The binder covers a mostly helical patch and a neighbouring loop on the DNA translocase FtsK from Sphingobium. It is an antibody Fv, numbered sequentially along each chain. All structures and binding effects described here are computed, and none has been measured.

Target sequence: MYEGHDGRPEPSRPAPAPTADDAERFTAALSLVVDHQNASTSWLQRQMRIGYNSAQRLIEELERKGVVGPPNHIGKRDVLISAGGQPAIAIATA

Starting design: VH: QVQLQQSGADLVRPGASVKLSCTASGFTLTDFFIHWVKQRPEQGLEWIGRILSKEDYRKYAPKFQDKATLTADTSSNTAYLQLSSLTSEDTAVYYCGRTVLQISWGQGTTLTVSS VL: DIVMTQSQKLMSTSVGDRVSITCKASQIILNALAWYQQKPGQSPKPLIYLATTRHTGVPDRFTGSGSGTDFTLTINNVQSDDLADYFCLQSHSEPFTFGAGTKLELK

In silico complex, binder last:
């Protein structure tokens, strides 16, 4: 099951602040992706029991935050943050 | 909606063992690393270890390897920290938390070890 | 073990000031550095992860900077609600280790 709504605000207004529920969804997604070293949208969808589009938005936010890499030529993404015990290849911050 | 609820304050005698609990609501605890942290006013925060029960993974800071045991119970959605051979040095507040990157902390459990 | 050093144990400030709290790692930790805020009687609250990324809901007057071994939490336009203990955590290598904390208080 996925959430198939488009809640995009009008372009002339600032985006609404994330709700507490949105923040918790992101925190869960971050933890799941890093703890399991898995950036697959369909996998995340199943773990969180959310719609595919919702999972995709979470994956894209994780990319913006430097947690996962962009999709490669087959659509696969690397997890850029180690689960501990090994050096991570992190997004450089200047 | 997501919470980690820790067991209440405990007063125990030296030499005993204690088992502190951390119950999750709003998520499946065994799918995530659960971390345990000790806090004393003058010694600050110390990472005890972490458990990812689904993967049968446990790791302890060396200082706690002979002191702490981490377990989890899927049916109760609860993680446990067992502390053995208690001394006055074990008097502290103990926190559980989900993930080290953005830790969602429980409210803490005060443990007092007193003769 | 990686030692995290916060050289300033106590900082006095005024509302509206800009303060910078430092954290130094004893070896390279890349960007695996988080900042937490703690008020008396409360559990720690996340502020920054990955050295520079604000946790959701954290005001933009909190800024994290640095990489490698030298990290800074900057609080612009300090508010009375910002008076708390601040500490860093490295998550590069187990055992994960915390700085000793910096207490921010009002002059």
């Amino acid at each position: 099951m996925y959430e198939g709504h488009d809640g995009r605000p009008e372009p002339s207004r600032p985006a609404p602040a994330p709700t507490a529920d949105d923040a918790e969804r992101f925190t869960a997604a971050l933890s799941l992706v890093v703890d399991h070293q898995n950036a697959s949208t369909s996998w995340l969808q199943r773990q969180m029991r959310i719609g595919y589009n919702s999972a995709q938005r979470l994956i894209e936010e994780l990319e913006r935050k430097g947690v996962v890499g962009p999709p490669n030529h087959i659509g696969k993404r690397d997890v850029l943050i180690s689960a501990g015990g090994q050096p991570a290849i992190a997004i450089a911050t200047a | 909606q997501v919470q980690l609820q820790q067991s209440g304050a405990d007063l125990v005698r030296p030499g005993a063992s204690v088992k502190l609990s951390c119950t999750a609501s709003g998520f499946t605890l065994t799918d995530f690393f659960i971390h345990w942290v000790k806090q004393r006013p003058e010694q600050g925060l110390e990472w005890i270890g972490r458990i990812l029960s689904k993967e049968d993974y446990r790791k302890y800071a060396p200082k706690f390897q002979d002191k702490a045991t981490l377990t989890a119970d899927t049916s109760s959605n609860t993680a446990y920290l067992q502390l053995s051979s208690l001394t006055s040095e074990d008097t502290a507040v103990y926190y559980c938390g989900r993930t080290v990157l953005q830790i969602s902390w429980g409210q803490g459990t005060t443990l007092t070890v007193s003769s | 073990d990686i030692v995290m050093t916060q050289s300033q144990k106590l900082m006095s400030t005024s509302v509206g000031d800009r303060v910078s709290i430092t954290c130094k790692a004893s070896q390279i930790i890349l960007n695996a550095l988080a900042w937490y805020q703690q008020k008396p009687g409360q559990s720690p609250k996340p502020l920054i992860y990955l050295a520079t990324t604000r946790h959701t809901g954290v005001p933009d007057r909190f800024t994290g900077s640095g990489s490698g071994t030298d990290f800074t939490l900057t609080i612009n336009n300090v508010q009375s609600d910002d008076l708390a203990d601040y500490f860093c955590l490295q998550s590069h290598s187990e055992p994960f280790t915390f700085g000793a904390g910096t207490k921010l208080e009002l002059k």

Binder residues are labelled heavy or light; all others belong to the target. Initially, the heavy chain lies along the helix from Glu24 to His36, the light chain meets Ala23, Leu30 and Lys65, and both reach the loop around Ala83 and Gly84. Each variant is built on, and compared with, the best design so far, called the baseline.

## Heavy D31N with light E94L

Heavy Asp31 hydrogen-bonds to His36 through its backbone, while light Glu94 has no steady contact. Introduced together, these replacements are a predicted setback for binding. No reliable pose emerges to explain why, and the baseline stands.

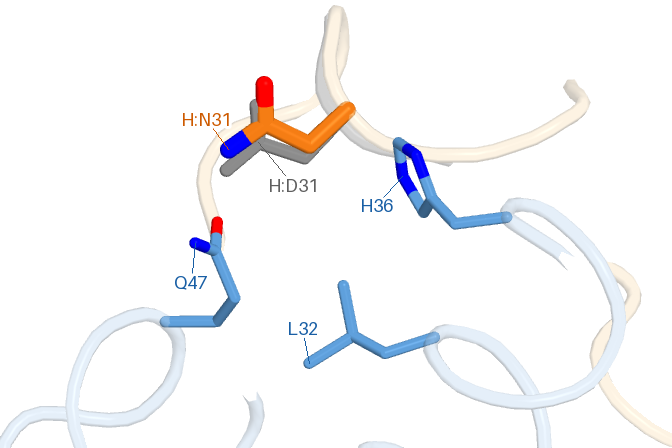
Heavy D31N laid onto the earlier pose, with the old side chain gray, the new one orange, and target Leu32, His36 and Gln47 blue. Here and below, any dashes link polar atoms that lie close in one sampled model; the description keeps to bonds found in a majority of the models.

## Heavy D31L

Leucine now replaces the same aspartate beside His36. This variant is predicted to far outperform the baseline and takes its place. The backbone bond survives and the pose shifts: heavy Leu52 meets His36, heavy Thr99 bonds to Asp35, and light His92 pairs backbones with Gly84, while light Thr53 leaves Lys65. A nonpolar side chain may suit this edge of the helix better than a charge.

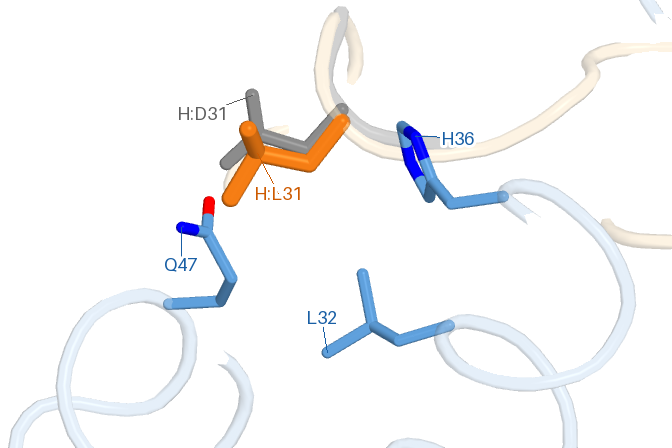
Heavy D31L with target Leu32, His36 and Gln47.

## Heavy L31P and R98Y with light Y49F

Heavy Leu31 bonds to His36, heavy Arg98 forms a salt bridge with Glu24, and light Tyr49 rests on Leu30. In this model, the replacements appear to leave the binder far worse at binding. The pose is uncertain. Losing the charge pair or constraining the loop with proline could contribute.

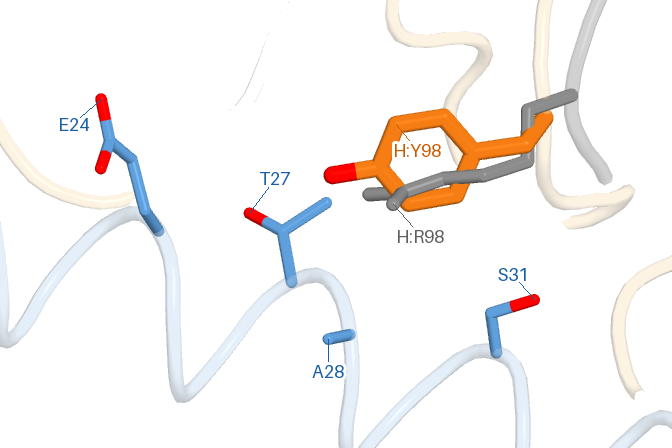
Heavy R98Y with target Glu24, Thr27, Ala28 and Ser31.

## Light H92Y

Light His92 shares a backbone hydrogen bond with Gly84. In the H92Y variant, the predicted hold on the target is much weaker. Tyrosine only grazes Gly84 and Ile91, and heavy Leu101 loses Leu30, suggesting that the larger ring unsettles this pose.

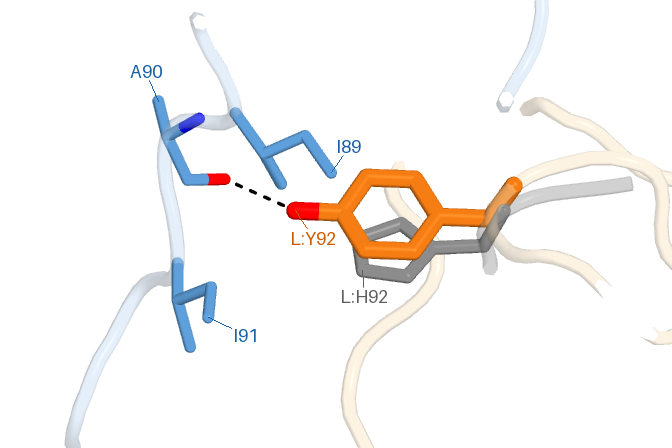
Light H92Y with target Ile89, Ala90 and Ile91.

## Heavy K54R and R98N with light Y49N

Heavy Lys54 hydrogen-bonds to Gln47, heavy Arg98 pairs with Glu24, and light Tyr49 covers Leu30. Together, the replacements are a large setback for predicted binding. The binder cannot be placed reliably, though asparagine can supply neither the lost charge nor the aromatic surface.

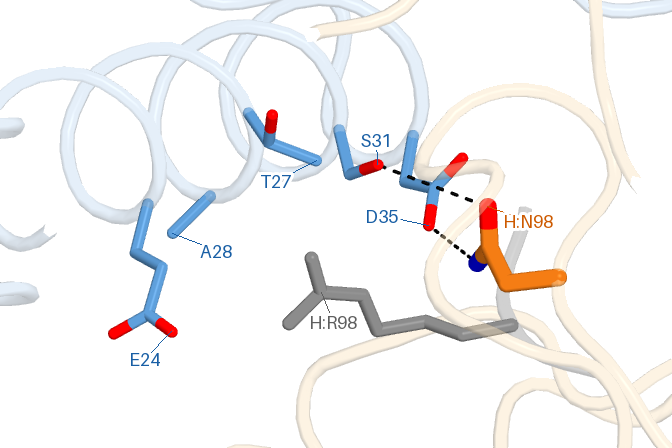
Heavy R98N with target Glu24, Thr27, Ala28, Ser31 and Asp35.

## Heavy F33Y and L52I with light S91L

Heavy Phe33 lies against Asp35 and bonds to it through the backbone, heavy Leu52 contacts His36, and light Ser91 pairs backbones with Gly84. The variant is computed to fall far short of the baseline. Without a dependable pose, the loss cannot be traced to any one replacement.

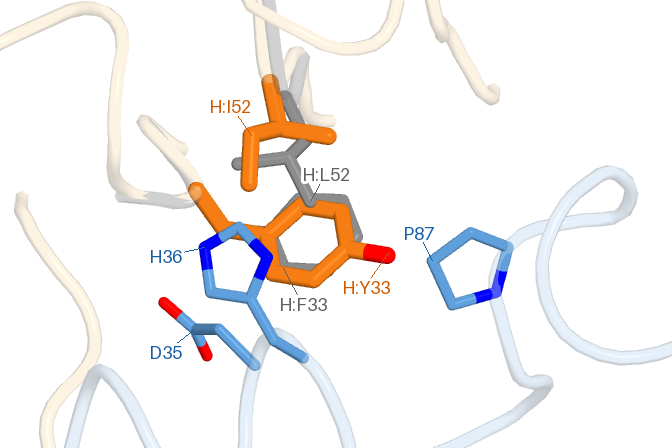
Heavy F33Y and L52I laid onto the earlier pose, with target Asp35, His36 and Pro87.

## Heavy L31N

Heavy Leu31 holds His36 through its backbone. In this model, asparagine appears to leave the binder much worse at binding. The bond persists, so it does not explain the difference. Since leucine also beats the similarly sized aspartate, its nonpolar character probably matters.

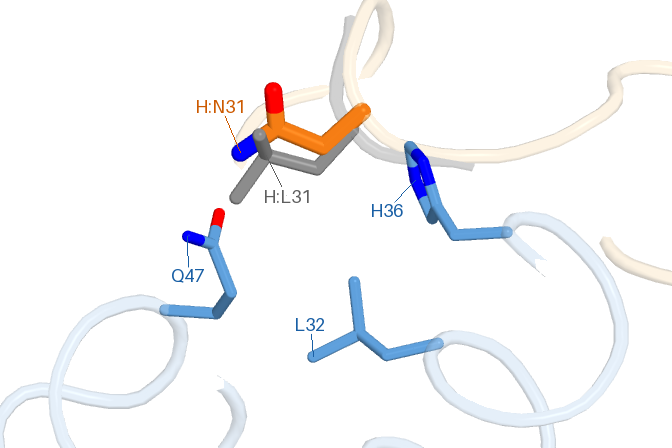
Heavy L31N with target Leu32, His36 and Gln47.

## Heavy K54S with light L50P and E94D

Heavy Lys54 bonds to Gln47, light Leu50 sits on Ile81, and light Glu94 skims Gly84 and Gly85. In this variant, the modelled hold is far weaker. Light Pro50 contacts Val67 and Ile81, and light Asp94 meets Gly84, but heavy Ser54 finds no lasting partner. The pose shifts, separating heavy Arg50 and light Phe96 from Ala83, and heavy Leu101 from Ile81. These losses likely outweigh the local gains.

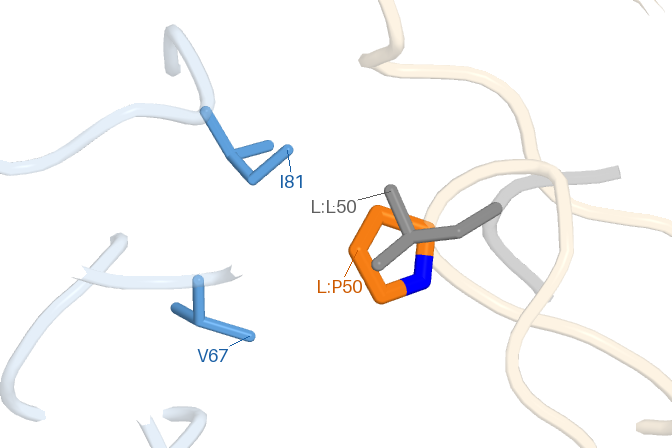
Light L50P with target Val67 and Ile81.

## Heavy E55R with light T53S and S93R

Heavy Glu55 brushes His36 and Ile89, light Thr53 has no stable contact, and light Ser93 grazes Gly84. The replacements are a predicted improvement, and all three enter the baseline. Heavy Arg55 hydrogen-bonds to His36, although heavy Thr99 loses its bond to Asp35. Light Ser53 and light Arg93 only just reach Lys65 and Gly84, respectively. The new bond may help, but no variant isolates it.

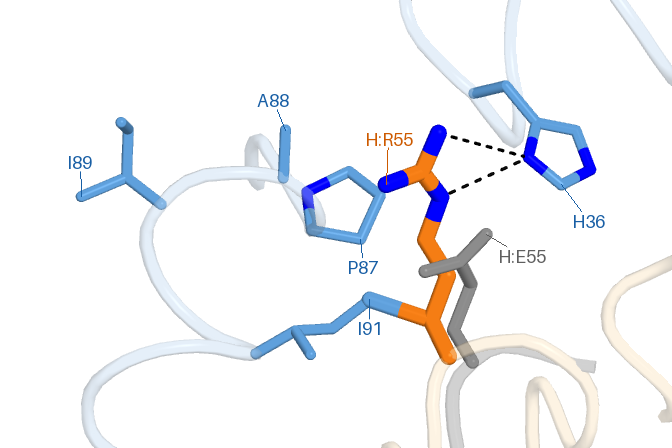
Heavy E55R with target His36, Pro87, Ala88, Ile89 and Ile91.

## Heavy T99G and V100A

Heavy Thr99 presses against Ser31 and hydrogen-bonds to it, while heavy Val100 scarcely reaches Ala83. The variant is predicted to outperform the baseline, and both replacements are kept. Heavy Gly99 only skims Ser31 and Asp35, but heavy Ala100 settles on Val34 and light Glu94 on Gly84. Heavy Leu101 gives up Leu30 and Val34. Smaller side chains may let this loop sit against the helix with less strain.

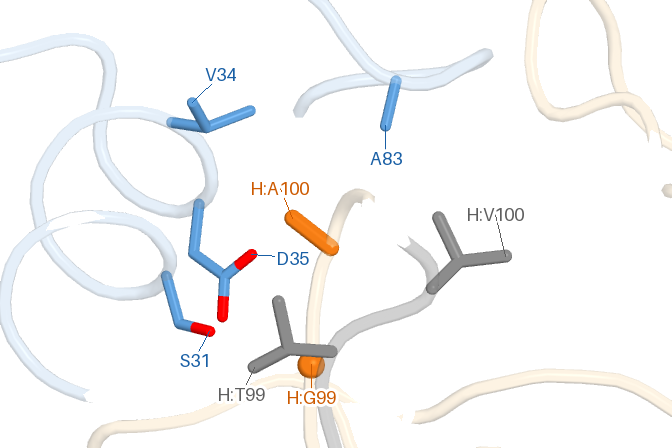
Heavy T99G and V100A with target Ser31, Val34, Asp35 and Ala83.

## Light H92Y on the current baseline

Light His92 now makes only marginal contact with Gly84. In this model, tyrosine appears to leave binding about the same, and it is not kept. Its backbone bonds to that of Gly85. The earlier penalty may be absent because this position no longer has a Gly84 bond to lose.

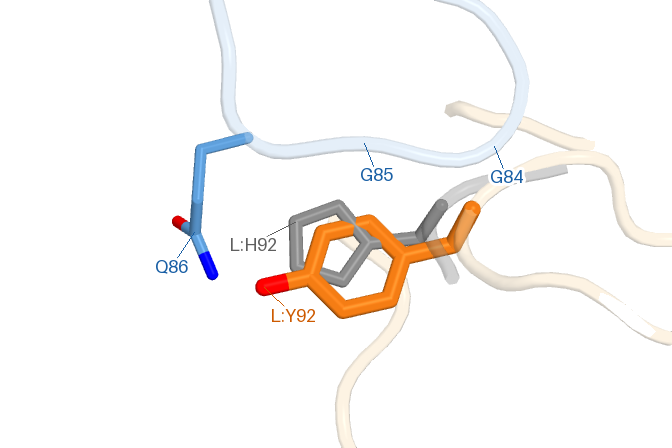
Light H92Y with target Gly84, Gly85 and Gln86.

## Heavy R55K and Y57W

Heavy Arg55 leans on and hydrogen-bonds to His36, and heavy Tyr57 rests on Pro87. The variant's predicted hold is essentially unchanged, so the baseline stays. Heavy Lys55 keeps the packing without the bond, and heavy Trp57 grazes Asp35. Heavy Leu101 takes over Val34 from heavy Ala100, while heavy Lys54 leaves His36. The arginine's hydrogen bond thus seems dispensable here.

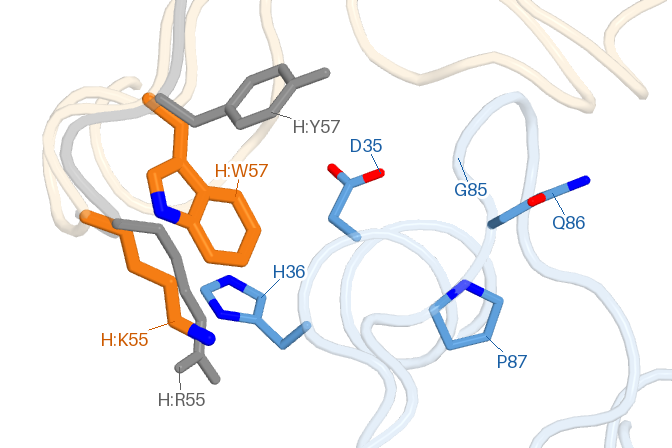
Heavy R55K and Y57W with target Asp35, His36, Gly85, Gln86 and Pro87.

## Light A32S

Light Ala32 has no consistent contact with the target. Serine is a neutral change for predicted binding and is not adopted. It brushes Ser82, probably too lightly to matter.

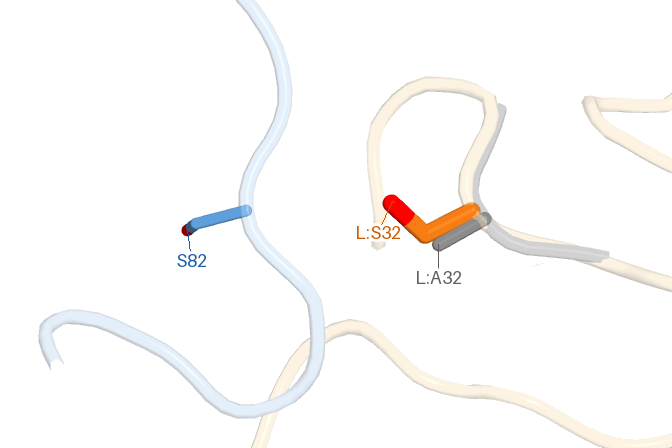
Light A32S with target Ser82.

## Light Y49L

Light Tyr49, a framework residue, covers Leu30. With leucine there, the binder is predicted to underperform the baseline. The new side chain hardly reaches Leu30, suggesting that this hydrophobic spot needs the ring's length and broad face.

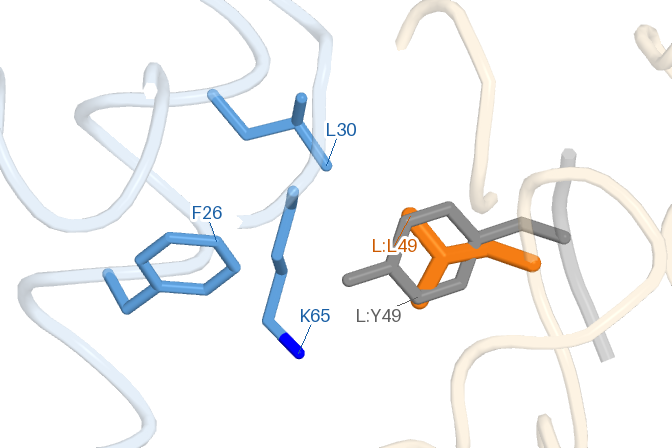
Light Y49L with target Phe26, Leu30 and Lys65.

## Light S91T

Light Ser91 pairs backbones with Gly84. In this model, threonine appears to leave the binder no better or worse, and serine stays. The bond persists, plausibly because it does not involve the side chain, although light Glu94 loses its packing against Gly84.

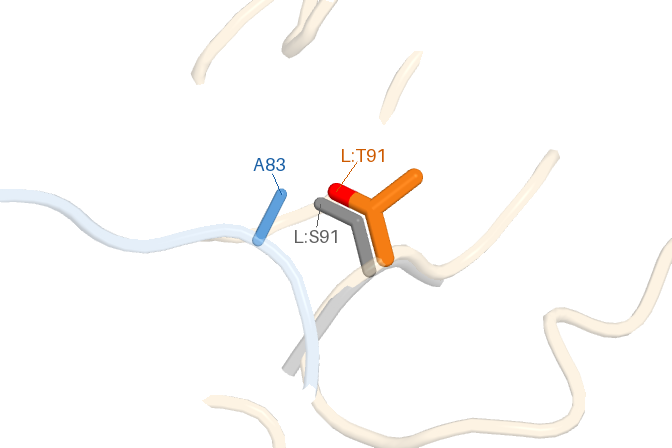
Light S91T with target Ala83.

## Heavy F32W with light N31I and E94L

Heavy Phe32 lies across Ala28, Ser31 and Leu32, light Asn31 grazes Ile81, and light Glu94 contacts Gly84. In this variant, the computed hold is far weaker. Heavy Trp32 and light Leu94 retain those contacts, and light Ile31 packs against Ile81. Heavy Leu101 regains Leu30 and Val34, and heavy Gln102 bonds to Thr27. However, Glu24 loses both heavy Val2 and its salt bridge with heavy Arg98, and heavy Lys54 leaves His36. The added packing apparently cannot compensate, though the responsible replacement is unknown.

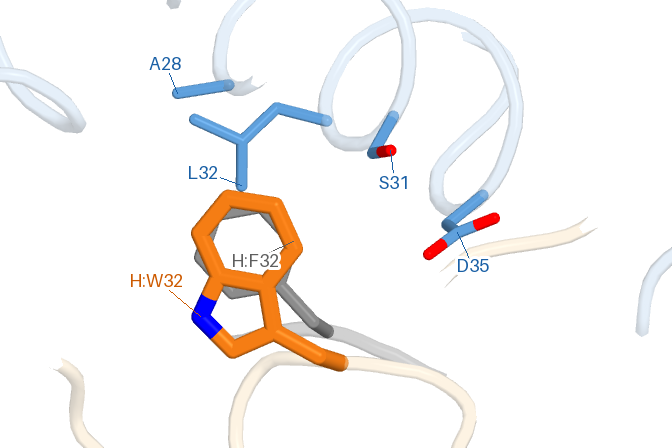
Heavy F32W with target Ala28, Ser31, Leu32 and Asp35.

## The resulting design

The best design carries heavy D31L, E55R, T99G and V100A with light T53S and S93R. It is predicted to bind far better than the start, with a confidently modelled interface.

Final design: VH: QVQLQQSGADLVRPGASVKLSCTASGFTLTLFFIHWVKQRPEQGLEWIGRILSKRDYRKYAPKFQDKATLTADTSSNTAYLQLSSLTSEDTAVYYCGRGALQISWGQGTTLTVSS VL: DIVMTQSQKLMSTSVGDRVSITCKASQIILNALAWYQQKPGQSPKPLIYLATSRHTGVPDRFTGSGSGTDFTLTINNVQSDDLADYFCLQSHREPFTFGAGTKLELK

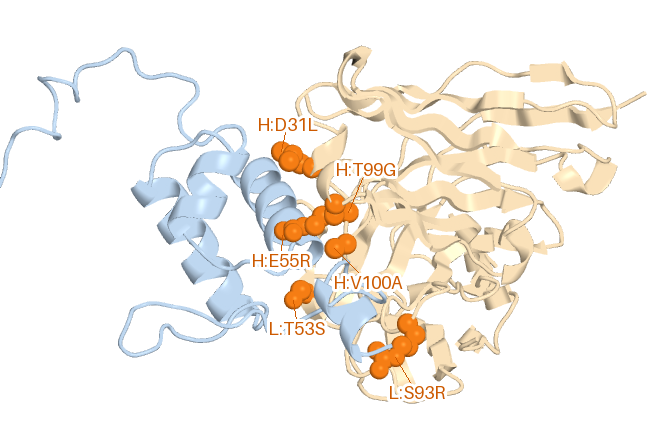
The final complex, with the target pale blue, the binder pale orange, and side chains that differ from the start as orange spheres.

## What this target favors

Along the helix, the predictions favor leucine at heavy 31, the only replacement to bring a gain when tried alone. The best design keeps phenylalanines at heavy 32 and 33, with backbone bonds from heavy 31 and 33 holding His36 and Asp35. Tyrosine at light 49 covers Leu30, and arginine at heavy 98 pairs with Glu24. Every variant that gives up this salt bridge fares far worse, although each carries several replacements.

On evidence from combined replacements, the predictions also favor a positive side chain at heavy 55, near His36, and small residues at heavy 99 and 100, near Val34. On the target loop, heavy Leu101 and light Leu50 cover Ile81, while heavy Arg50 and light Ser91 bond to the backbone of Ala83 and Gly84.

The predictions argue against aspartate or asparagine at heavy 31, leucine at light 49, and tyrosine at light 92 while that position bonds to Gly84. They also disfavor extra packing gained at the expense of the polar contacts with Glu24 or Ala83.